# Shaping a nanobody against a helix-turn-helix regulator

The starting design is a 114-residue nanobody modelled against a helix-turn-helix transcriptional regulator from Sphingomonadales, possibly a single domain of that protein. Every structure and binding outcome here is computed, and none has been measured.

Target sequence: MNADWMRTIERAELREGGKLFLLWSDGTAAELEAPSAKGPVTLGEWGHSLEWADGTELGADSLWLETLTAIGRDDARQFLQWRLANGLSLARAADELGLSRRTVAYYSNGTRPVPKAILLACKGWDASHPKRKAA

Starting nanobody: DVQLQESGGGLVQAGGSLRLSCAASGSTSDIIIMGWWRQAPGKEREFVARIDPFNDTLLADSVKGRFTISIDSAENTLALQMNRLKPEDTAVYYCFAIGDGIYWGQGTQVTVSS

Predicted starting complex, target first:
């Protein structure tokens, strides 16, 4: 799944007021609510995660979803979250939705607005592919 | 895989201009974003600019109004036009591309003398 997802965290800084600043490899910057983890934060291997001194770890995928919300791109967050929750690669999501792989990449990356019709198609896909609830 | 090669760096006096180029080869049909980062000696890397194939751009505040980013999709060549250069723009400039992964060039040196 993450083999075709290569956006990485370039810099992370804890800031006043319990904020977490992130700078991404594509230049996107956002300020998120910091987790309740203790100690300083460092980048995990190759920018795929953040690690705190207390052992808390957050993955780049979840942080990117929060970033999309923080920068006002909830449409892209919904689309990407749908892909990740269903374990769909760019190619597989494209096949399932009848889109090009490139279009799915643009929606997942936040480069293009995600049309309402596409978001509805994702919900329709979920309805026809029910999955067992995880613990 | 994508290979990126930068060119166009050099020495220029403050107030001058340079045009950087970055040629992409390999699996270029998957590229969705190209852009530039820079790193001055002793400093962390700094985002400069990015562009997508629809010509939507993002430039760092420090270069807005002075730098222009463009892409020639027929030749898969990214360009950065740098005008009104300042000594603070001195850095190694790295081309990057995002597609099925993130790819980096080797960098080109830009030196702006006061």
């Amino acid at each position: 799944m993450n083999a075709d997802w290569m956006r990485t965290i370039e810099r992370a800084e804890l800031r006043e007021g319990g904020k977490l600043f992130l700078l991404w490899s594509d230049g996107t910057a956002a300020e998120l609510e910091a987790p309740s983890a203790k100690g300083p934060v460092t980048l995990g291997e190759w920018g795929h995660s953040l690690e705190w001194a207390d052992g808390t770890e957050l993955g780049a995928d979840s942080l990117w979803l929060e970033t999309l919300t923080a920068i006002g791109r909830d449409d892209a967050r919904q689309f990407l979250q749908w892909r990740l929750a269903n374990g769909l690669s760019l190619a597989r999501a494209a096949d399932e939705l009848g889109l090009s792989r490139r279009t799915v990449a643009y929606y997942s990356n936040g480069t293009r607005p995600v049309p309402k019709a596409i978001l509805l198609a994702c919900k329709g896909w979920d309805a026809s592919h029910p999955k067992r609830k995880a613990a | 895989d994508v290979q990126l090669q930068e060119s166009g760096g050099g020495l220029v006096q403050a107030g001058g201009s340079l045009r950087l180029s970055c040629a992409a080869s390999g699996s270029t049909s998957d590229i969705i974003i190209m852009g530039w980062w820079r790193q001055a000696p002793g400093k962390e890397r700094e985002f400069v600019a990015r562009i997508d194939p629809f010509n939507d751009t993002l430039l760092a505040d420090s270069v807005k109004g002075r730098f222009t980013i463009s892409i020639d999709s027929a030749e898969n060549t990214l360009a950065l036009q740098m005008n009104r250069l300042k000594p603070e723009d001195t850095a190694v400039y790295y081309c990057f591309a995002i597609g099925d992964g993130i790819y980096w060039g080797q960098g080109t040196q830009v030196t702006v003398s006061s």

Residues are numbered sequentially along each chain, without an antibody numbering scheme.

The nanobody's framework lies against the target's strands and a loop joining them. Its Trp37 rests on target Glu10, Leu23 and Ser25, while its Glu44 and Arg45 form salt bridges with target Arg11 and Glu10, respectively. Binder Phe47, Arg50, Phe96 and Ile98 gather around target Asp26.

CDR1 faces a target helix, with binder Asp30 pairing with target Arg101 and binder Ile32 lying against target Ala105, Tyr106 and Asn109. In CDR2, Pro53 and Phe54 also meet target Tyr106. CDR3 extends toward the target's N-terminal loop.

Each mutant alters the nanobody and is compared with the reference, the best design so far.

## 1. p.Gly101Tyr

With p.Gly101Tyr in CDR3, the mutant is predicted to bind about as well as the reference. Glycine only grazes target Met6, and tyrosine merely brushes target Trp5 and Met6. The ring seems to find room but no firm seat, and the mutation is not kept.

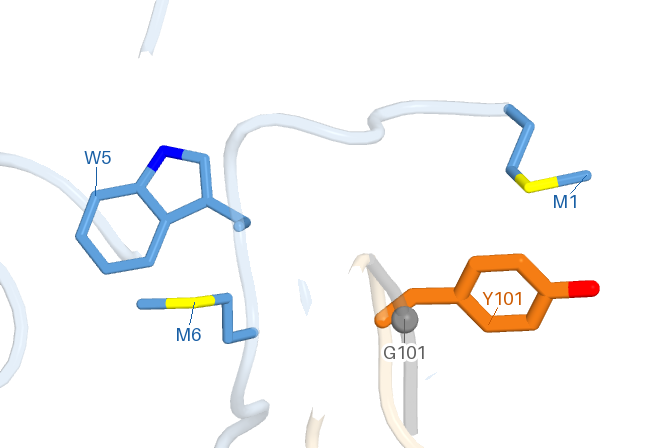
The p.Gly101Tyr site with target Met1, Trp5 and Met6, showing the old side chain in gray, the new in orange and target residues in blue. These views use one predicted model apiece and draw its polar contacts as dashes; the text counts only contacts that most of the models share.

## 2. p.Asp100Trp

The CDR3 mutation p.Asp100Trp is predicted to weaken binding. Aspartate makes glancing contact with target Asp4, Met6 and Arg101, whereas tryptophan skims target Ala3, Asp4 and Trp5. Although binder Ile102 gains contact with target Thr8, giving up a negative charge near an arginine for a poorly buried ring is probably a bad exchange. Aspartate stays.

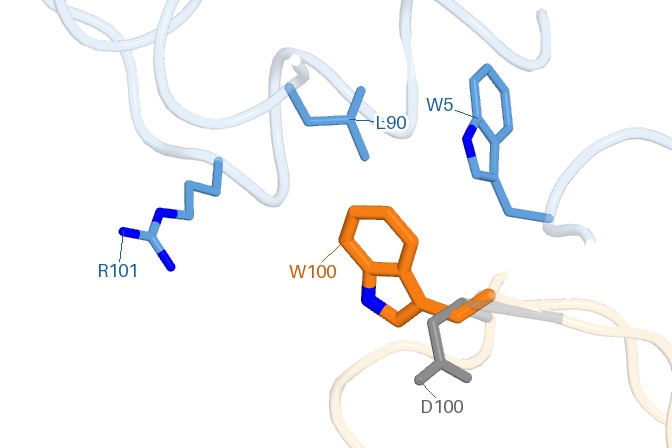
The p.Asp100Trp site with target Trp5, Leu90 and Arg101.

## 3. p.Ile102Leu

Carrying p.Ile102Leu in CDR3, the nanobody is predicted to bind more tightly. Isoleucine lies against target Met6 and Ser25, while leucine retains only Met6, so the contacts alone do not explain the gain. Leucine branches farther from the backbone and may fit the flexible methionine more comfortably. This mutant becomes the reference.

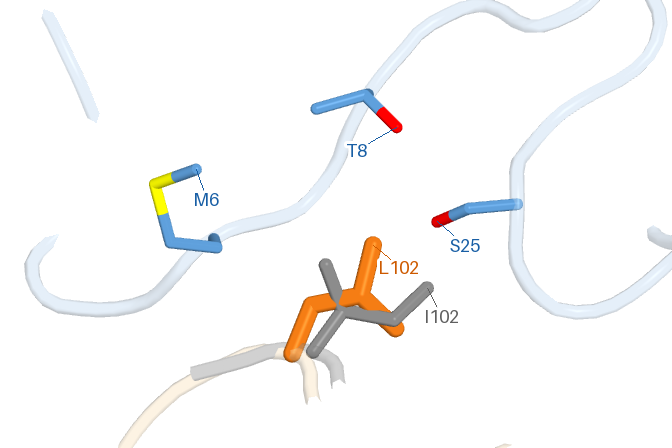
The p.Ile102Leu site with target Met6, Thr8 and Ser25.

## 4. p.Ile98Glu

The p.Ile98Glu mutant, also in CDR3, is predicted to bind worse. Isoleucine lightly touches target Asp26; glutamate forms a salt bridge with target Arg7 and a hydrogen bond to target Asn109. However, binder Ile32 loses contact with that asparagine, and binder Arg50 loses its hydrogen bond to target Thr28. The new polar bonds apparently fail to repay this disturbance, and the mutation is dropped.

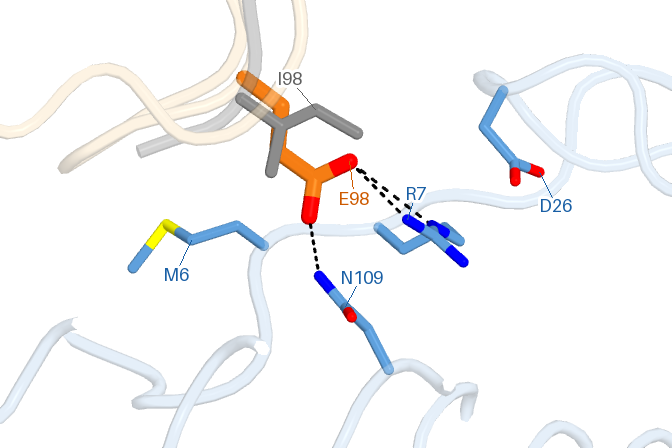
The p.Ile98Glu site with target Met6, Arg7, Asp26 and Asn109.

## 5. p.Ser29Asp, p.Pro53Gly and p.Asp100Glu

Together, p.Ser29Asp in CDR1, p.Pro53Gly in CDR2 and p.Asp100Glu in CDR3 give a mutant predicted to bind better. Binder position 29 keeps its backbone hydrogen bond to target Arg102. Glycine replaces proline's packing against target Tyr106 with a hydrogen bond from its own backbone. Where aspartate only grazed target Asp4, the longer glutamate forms a salt bridge with target Arg101.

Binder Asp30 also settles against that arginine, and binder Leu102 gains a hydrogen bond to target Trp5, backbone to backbone. Extra negative charge plausibly suits this arginine-bearing helix, but the comparison cannot apportion credit. All three mutations enter the reference.

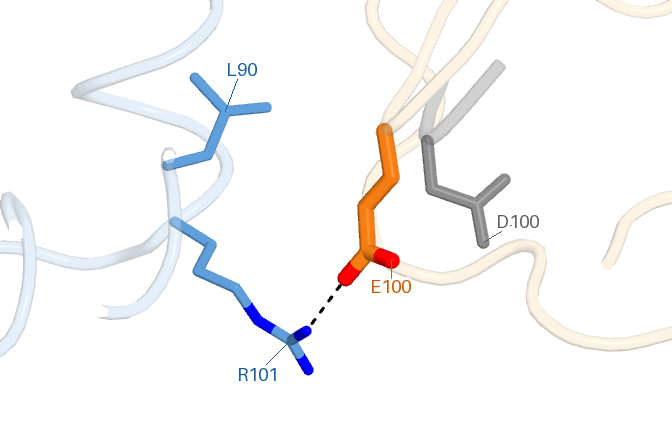
The p.Asp100Glu site with target Leu90 and Arg101.

## 6. p.Gly101Leu

Predicted binding is weaker with p.Gly101Leu. Glycine sits loosely beside target Trp5 and Met6, while leucine presses against target Ala3 and Asp4. Next door, binder Leu102 loses its backbone hydrogen bond to target Trp5. Since tyrosine was tolerated before that bond appeared, the cost may come from losing the bond more than from bulk itself. Glycine is retained.

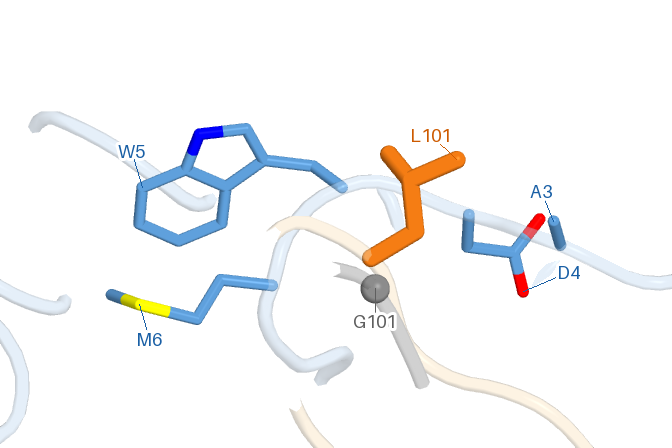
The p.Gly101Leu site with target Ala3, Asp4, Trp5 and Met6.

## 7. p.Ile32Val

Shortening a CDR1 side chain by p.Ile32Val yields a mutant predicted to bind more tightly. Valine, like isoleucine, nestles against target Ala105, Tyr106 and Asn109. Around it, binder Asp30 shifts its packing from target Arg101 to Leu90, binder Ile33 meets target Thr111, and binder Ile98 meets target Arg7, although binder Gly53 loses its hydrogen bond to target Tyr106. Removing one carbon may let the loops settle more snugly. This is the new reference.

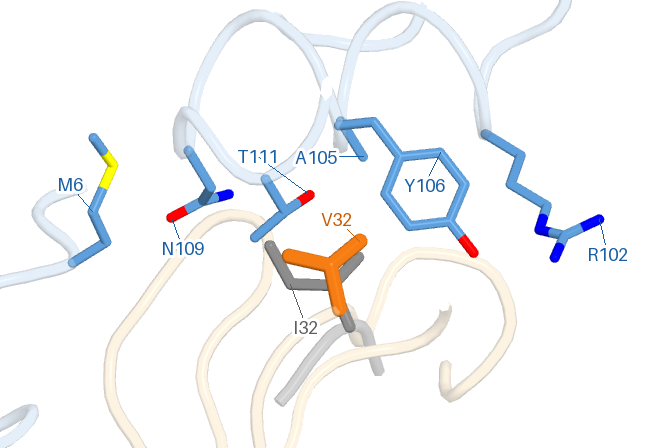
The p.Ile32Val site with target Ala105, Tyr106, Asn109 and Thr111.

## 8. p.Glu100Asp

The reversal p.Glu100Asp is predicted to bind more weakly. In the current reference, glutamate lies along target Leu90 and hydrogen-bonds to its backbone; aspartate only brushes target Arg101. Binder Asp30 regains packing against that arginine, but binder Gly99 loses a backbone hydrogen bond to target Asn109, and binder Leu102 leaves target Met6. Because the charge is unchanged, reach appears to matter. Glutamate stays.

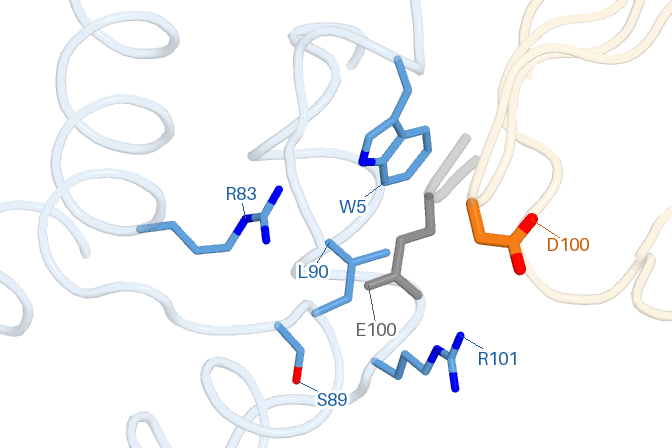
The p.Glu100Asp site with target Ser89, Leu90 and Arg101.

## 9. p.Ile98Leu

With p.Ile98Leu, the mutant is predicted to bind far worse. Isoleucine spans target Arg7 and Asp26, whereas leucine keeps only Arg7. The hydrogen bonds from binder Gly99 to target Asn109 and from binder Glu100 to target Leu90 disappear, as does binder Asp30's contact with Leu90. The two side chains are isomers, so isoleucine's branch near the backbone may be what holds CDR3 in position. The reference stands.

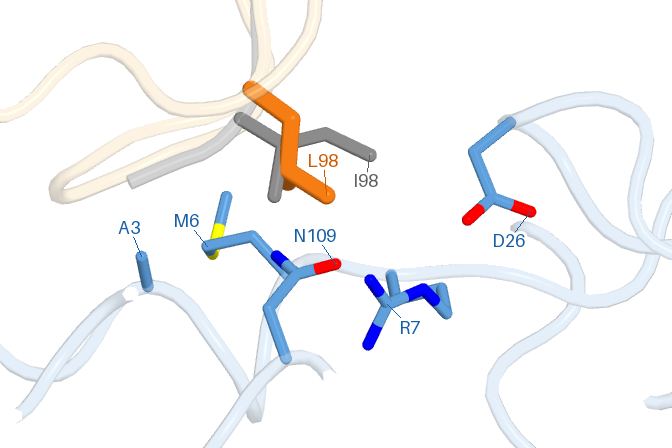
The p.Ile98Leu site with target Arg7, Asp26 and Asn109.

## 10. p.Leu102Tyr

The nanobody bearing p.Leu102Tyr is predicted to bind worse. Leucine lies against target Met6 and Thr8 while its backbone bonds to that of target Trp5. Tyrosine keeps Met6 but turns to target Ser25, touching it and hydrogen-bonding to its backbone. Binder Asp30 and Trp104 gain packing against target Arg101 and Met1, respectively, yet these additions seem not to replace the lost Trp5 and Thr8 contacts. Leucine remains.

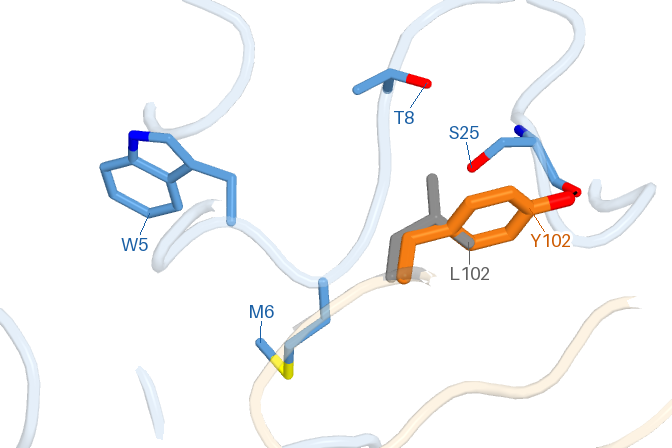
The p.Leu102Tyr site with target Trp5, Met6, Thr8 and Ser25.

## 11. p.Arg50Glu

After the CDR2 charge reversal p.Arg50Glu, predicted binding is much weaker. Arginine forms a salt bridge with target Asp26 and hydrogen-bonds to its backbone and to target Thr28. The mutant cannot be placed reliably on the target, so its contacts are unknown. Glutamate cannot donate those hydrogen bonds and would probably repel Asp26. Arginine is kept.

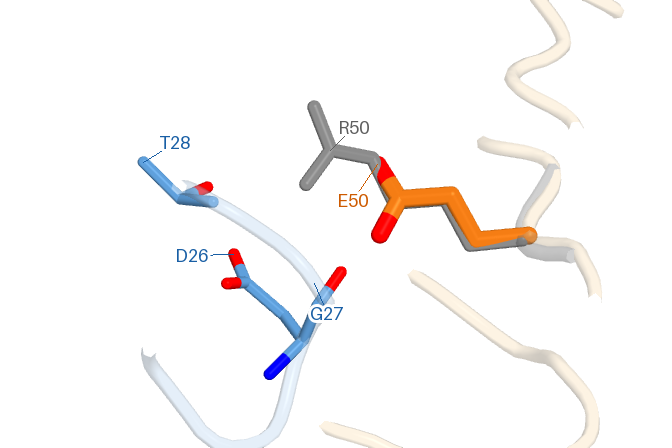
The p.Arg50Glu mutant laid onto the reference pose, with target Asp26, Gly27 and Thr28.

## 12. p.Phe54Leu, p.Phe96Tyr and p.Leu102Tyr

Combining p.Phe54Leu in CDR2 with p.Phe96Tyr and p.Leu102Tyr in CDR3 gives a mutant predicted to bind far worse. In the reference, binder Phe54 rests on target Tyr106 and Arg112, binder Phe96 on target Asp26, and binder Leu102 on the target's N-terminal loop. No dependable complex emerges for the mutant. Tyr102 was unfavorable alone, but the effects of removing one ring and adding a hydroxyl to another cannot be separated. None is adopted.

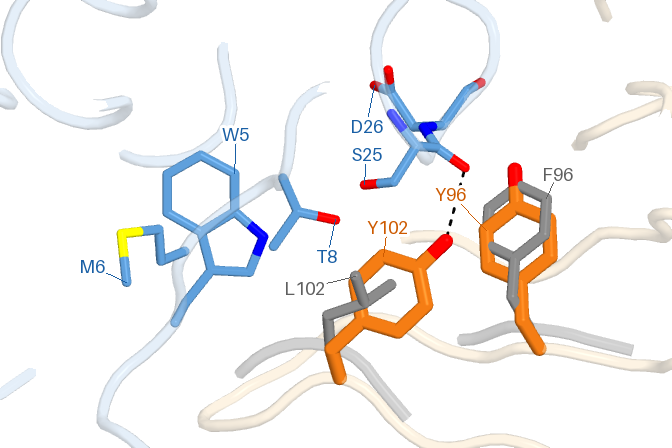
The p.Leu102Tyr and p.Phe96Tyr sites with target Trp5, Met6, Thr8, Ser25 and Asp26.

## 13. p.Val32Phe

The p.Val32Phe mutant is predicted to bind more weakly. Phenylalanine keeps valine's contact with target Asn109 but abandons target Ala105 and Tyr106 for Arg7 and Thr111. Binder Ile33 shifts from target Thr111 to Asp26, and binder Leu102 picks up target Ser25. Binder Asp30 and Ile98 lose target Leu90 and Arg7, respectively. The ring appears too large for valine's place on the helix, and valine stays.

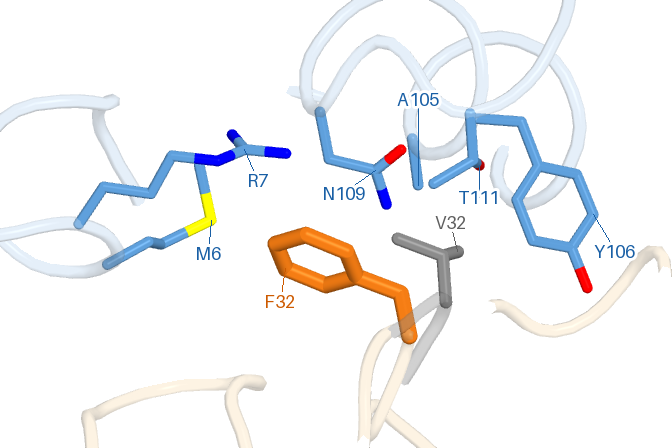
The p.Val32Phe site with target Arg7, Ala105, Tyr106, Asn109 and Thr111.

## 14. p.Tyr103Phe

Predicted binding is essentially unchanged by p.Tyr103Phe in CDR3. Tyrosine has no lasting contact with the target, while phenylalanine touches target Asn2. A contact so near the presumably mobile chain end may be worth little, and the mutation is not carried forward.

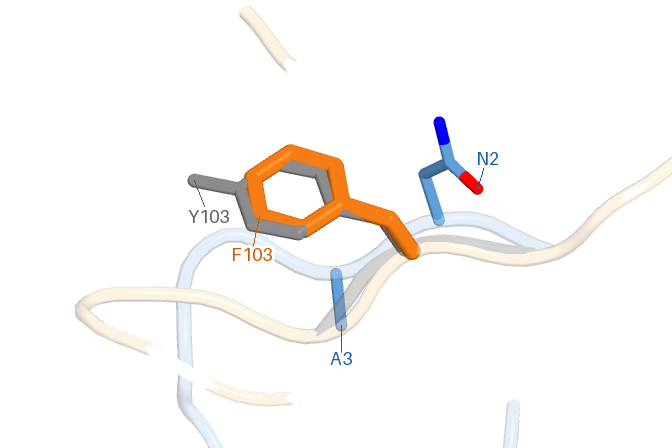
The p.Tyr103Phe site with target Asn2 and Ala3.

## 15. p.Asp30Asn, p.Val32Ser and p.Gly99Leu

With p.Asp30Asn and p.Val32Ser in CDR1 and p.Gly99Leu in CDR3, the nanobody is predicted to bind much more weakly. Neutral asparagine gives up aspartate's salt bridge to target Arg101 and its contact with Leu90, only skimming Arg101 and Arg102. Serine keeps target Tyr106 and hydrogen-bonds to Asn109 but loses Ala105. Leucine grazes target Met6 and lacks glycine's backbone bond to Asn109.

Binder Asp52 and Ile98 also part from target Thr111 and Asp26, respectively, and binder Glu100 loses its hydrogen bond to target Leu90. Any of the mutations could contribute, and all are discarded.

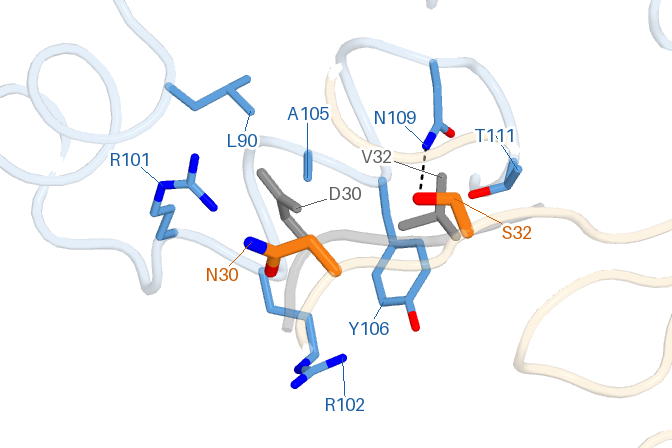
The p.Val32Ser and p.Asp30Asn sites with target Leu90, Arg101, Ala105, Tyr106 and Asn109.

## 16. p.Ile33Phe, p.Ile98Met and p.Tyr103Phe

The mutant with p.Ile33Phe in CDR1 and p.Ile98Met and p.Tyr103Phe in CDR3 is predicted to bind far worse. Binder position 33 moves from target Thr111 to Asp26, methionine keeps target Arg7 but loses Asp26, and position 103 remains free of stable contacts. Binder Asp30, Gly99 and Glu100 lose the same interactions as with p.Ile98Leu. That resemblance suggests a role for methionine, though Phe33 may share the cost. The reference is unchanged.

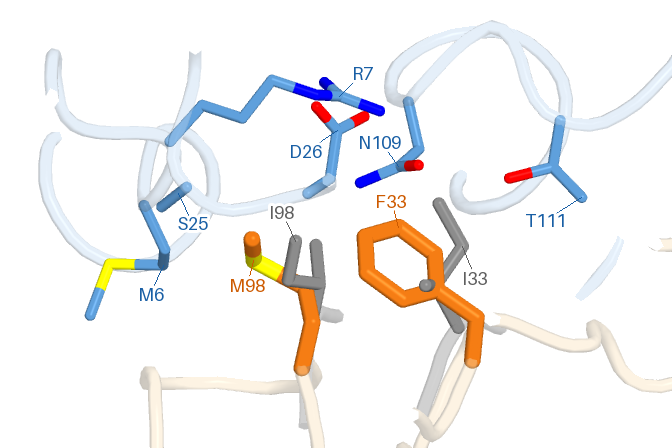
The p.Ile98Met and p.Ile33Phe sites with target Arg7, Asp26, Asn109 and Thr111.

## 17. p.Arg50Met, p.Leu102Glu and p.Tyr103Asn

Predicted binding falls sharply when p.Arg50Met in CDR2 joins p.Leu102Glu and p.Tyr103Asn in CDR3. The mutant's position on the target is too uncertain to assign contacts. Methionine cannot reproduce arginine's polar bonds to target Asp26 and Thr28, and glutamate would put a charge where leucine meets target Met6. The replaced tyrosine had no stable partner on the target. Individual effects remain unresolved, and none of these mutations is kept.

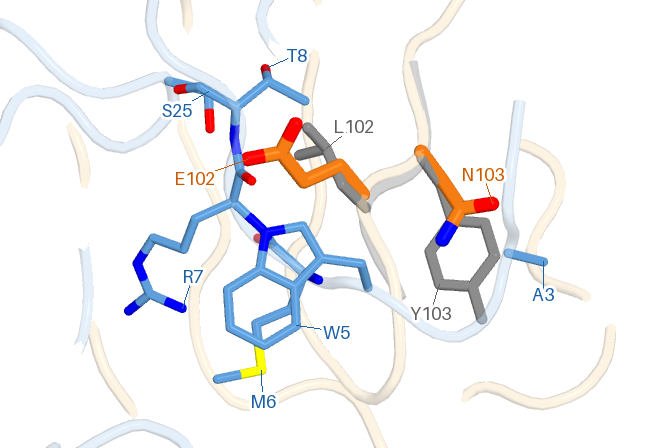
The p.Leu102Glu and p.Tyr103Asn sites, with the mutant laid onto the reference pose, beside target Ala3, Trp5, Met6 and Thr8.

## The resulting design

The best design is mutant 7, carrying p.Ser29Asp, p.Ile32Val, p.Pro53Gly, p.Asp100Glu and p.Ile102Leu. It is predicted to bind far better than the starting nanobody, and its interface is modelled with confidence.

Final nanobody: DVQLQESGGGLVQAGGSLRLSCAASGSTDDIVIMGWWRQAPGKEREFVARIDGFNDTLLADSVKGRFTISIDSAENTLALQMNRLKPEDTAVYYCFAIGEGLYWGQGTQVTVSS

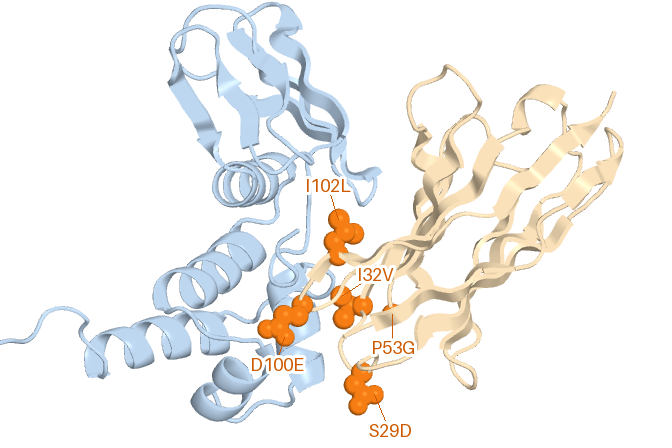
The whole final complex, with the target in pale blue, the binder in pale orange and side chains that differ from the start as orange spheres.

## What this target asks of a binder

Around target Asp26, the predictions favor a positively charged hydrogen-bond donor, binder Arg50, flanked by nonpolar side chains. Binder position 98 does best with isoleucine among the residues tried. Framework Trp37, Glu44 and Phe47 also carry the interface, although they were never varied.

On the target's helical side, the models favor a small hydrophobic valine at binder position 32 and a glutamate at position 100, long enough to reach target Leu90. Binder Asp30, Ile33, Phe54 and Gly99 support this face, but were changed only in combinations. Against the target's N-terminal loop, leucine is preferred at binder position 102, with Gly101 leaving its backbone bond to target Trp5 intact.

The predictions argue against reversing the charge at binder position 50, placing large rings at 32, 100 or 102, and adding contacts that displace existing backbone hydrogen bonds. Even swapping leucine and isoleucine is predicted to help at one position and hurt badly at another, so shape deserves as much attention as chemical class.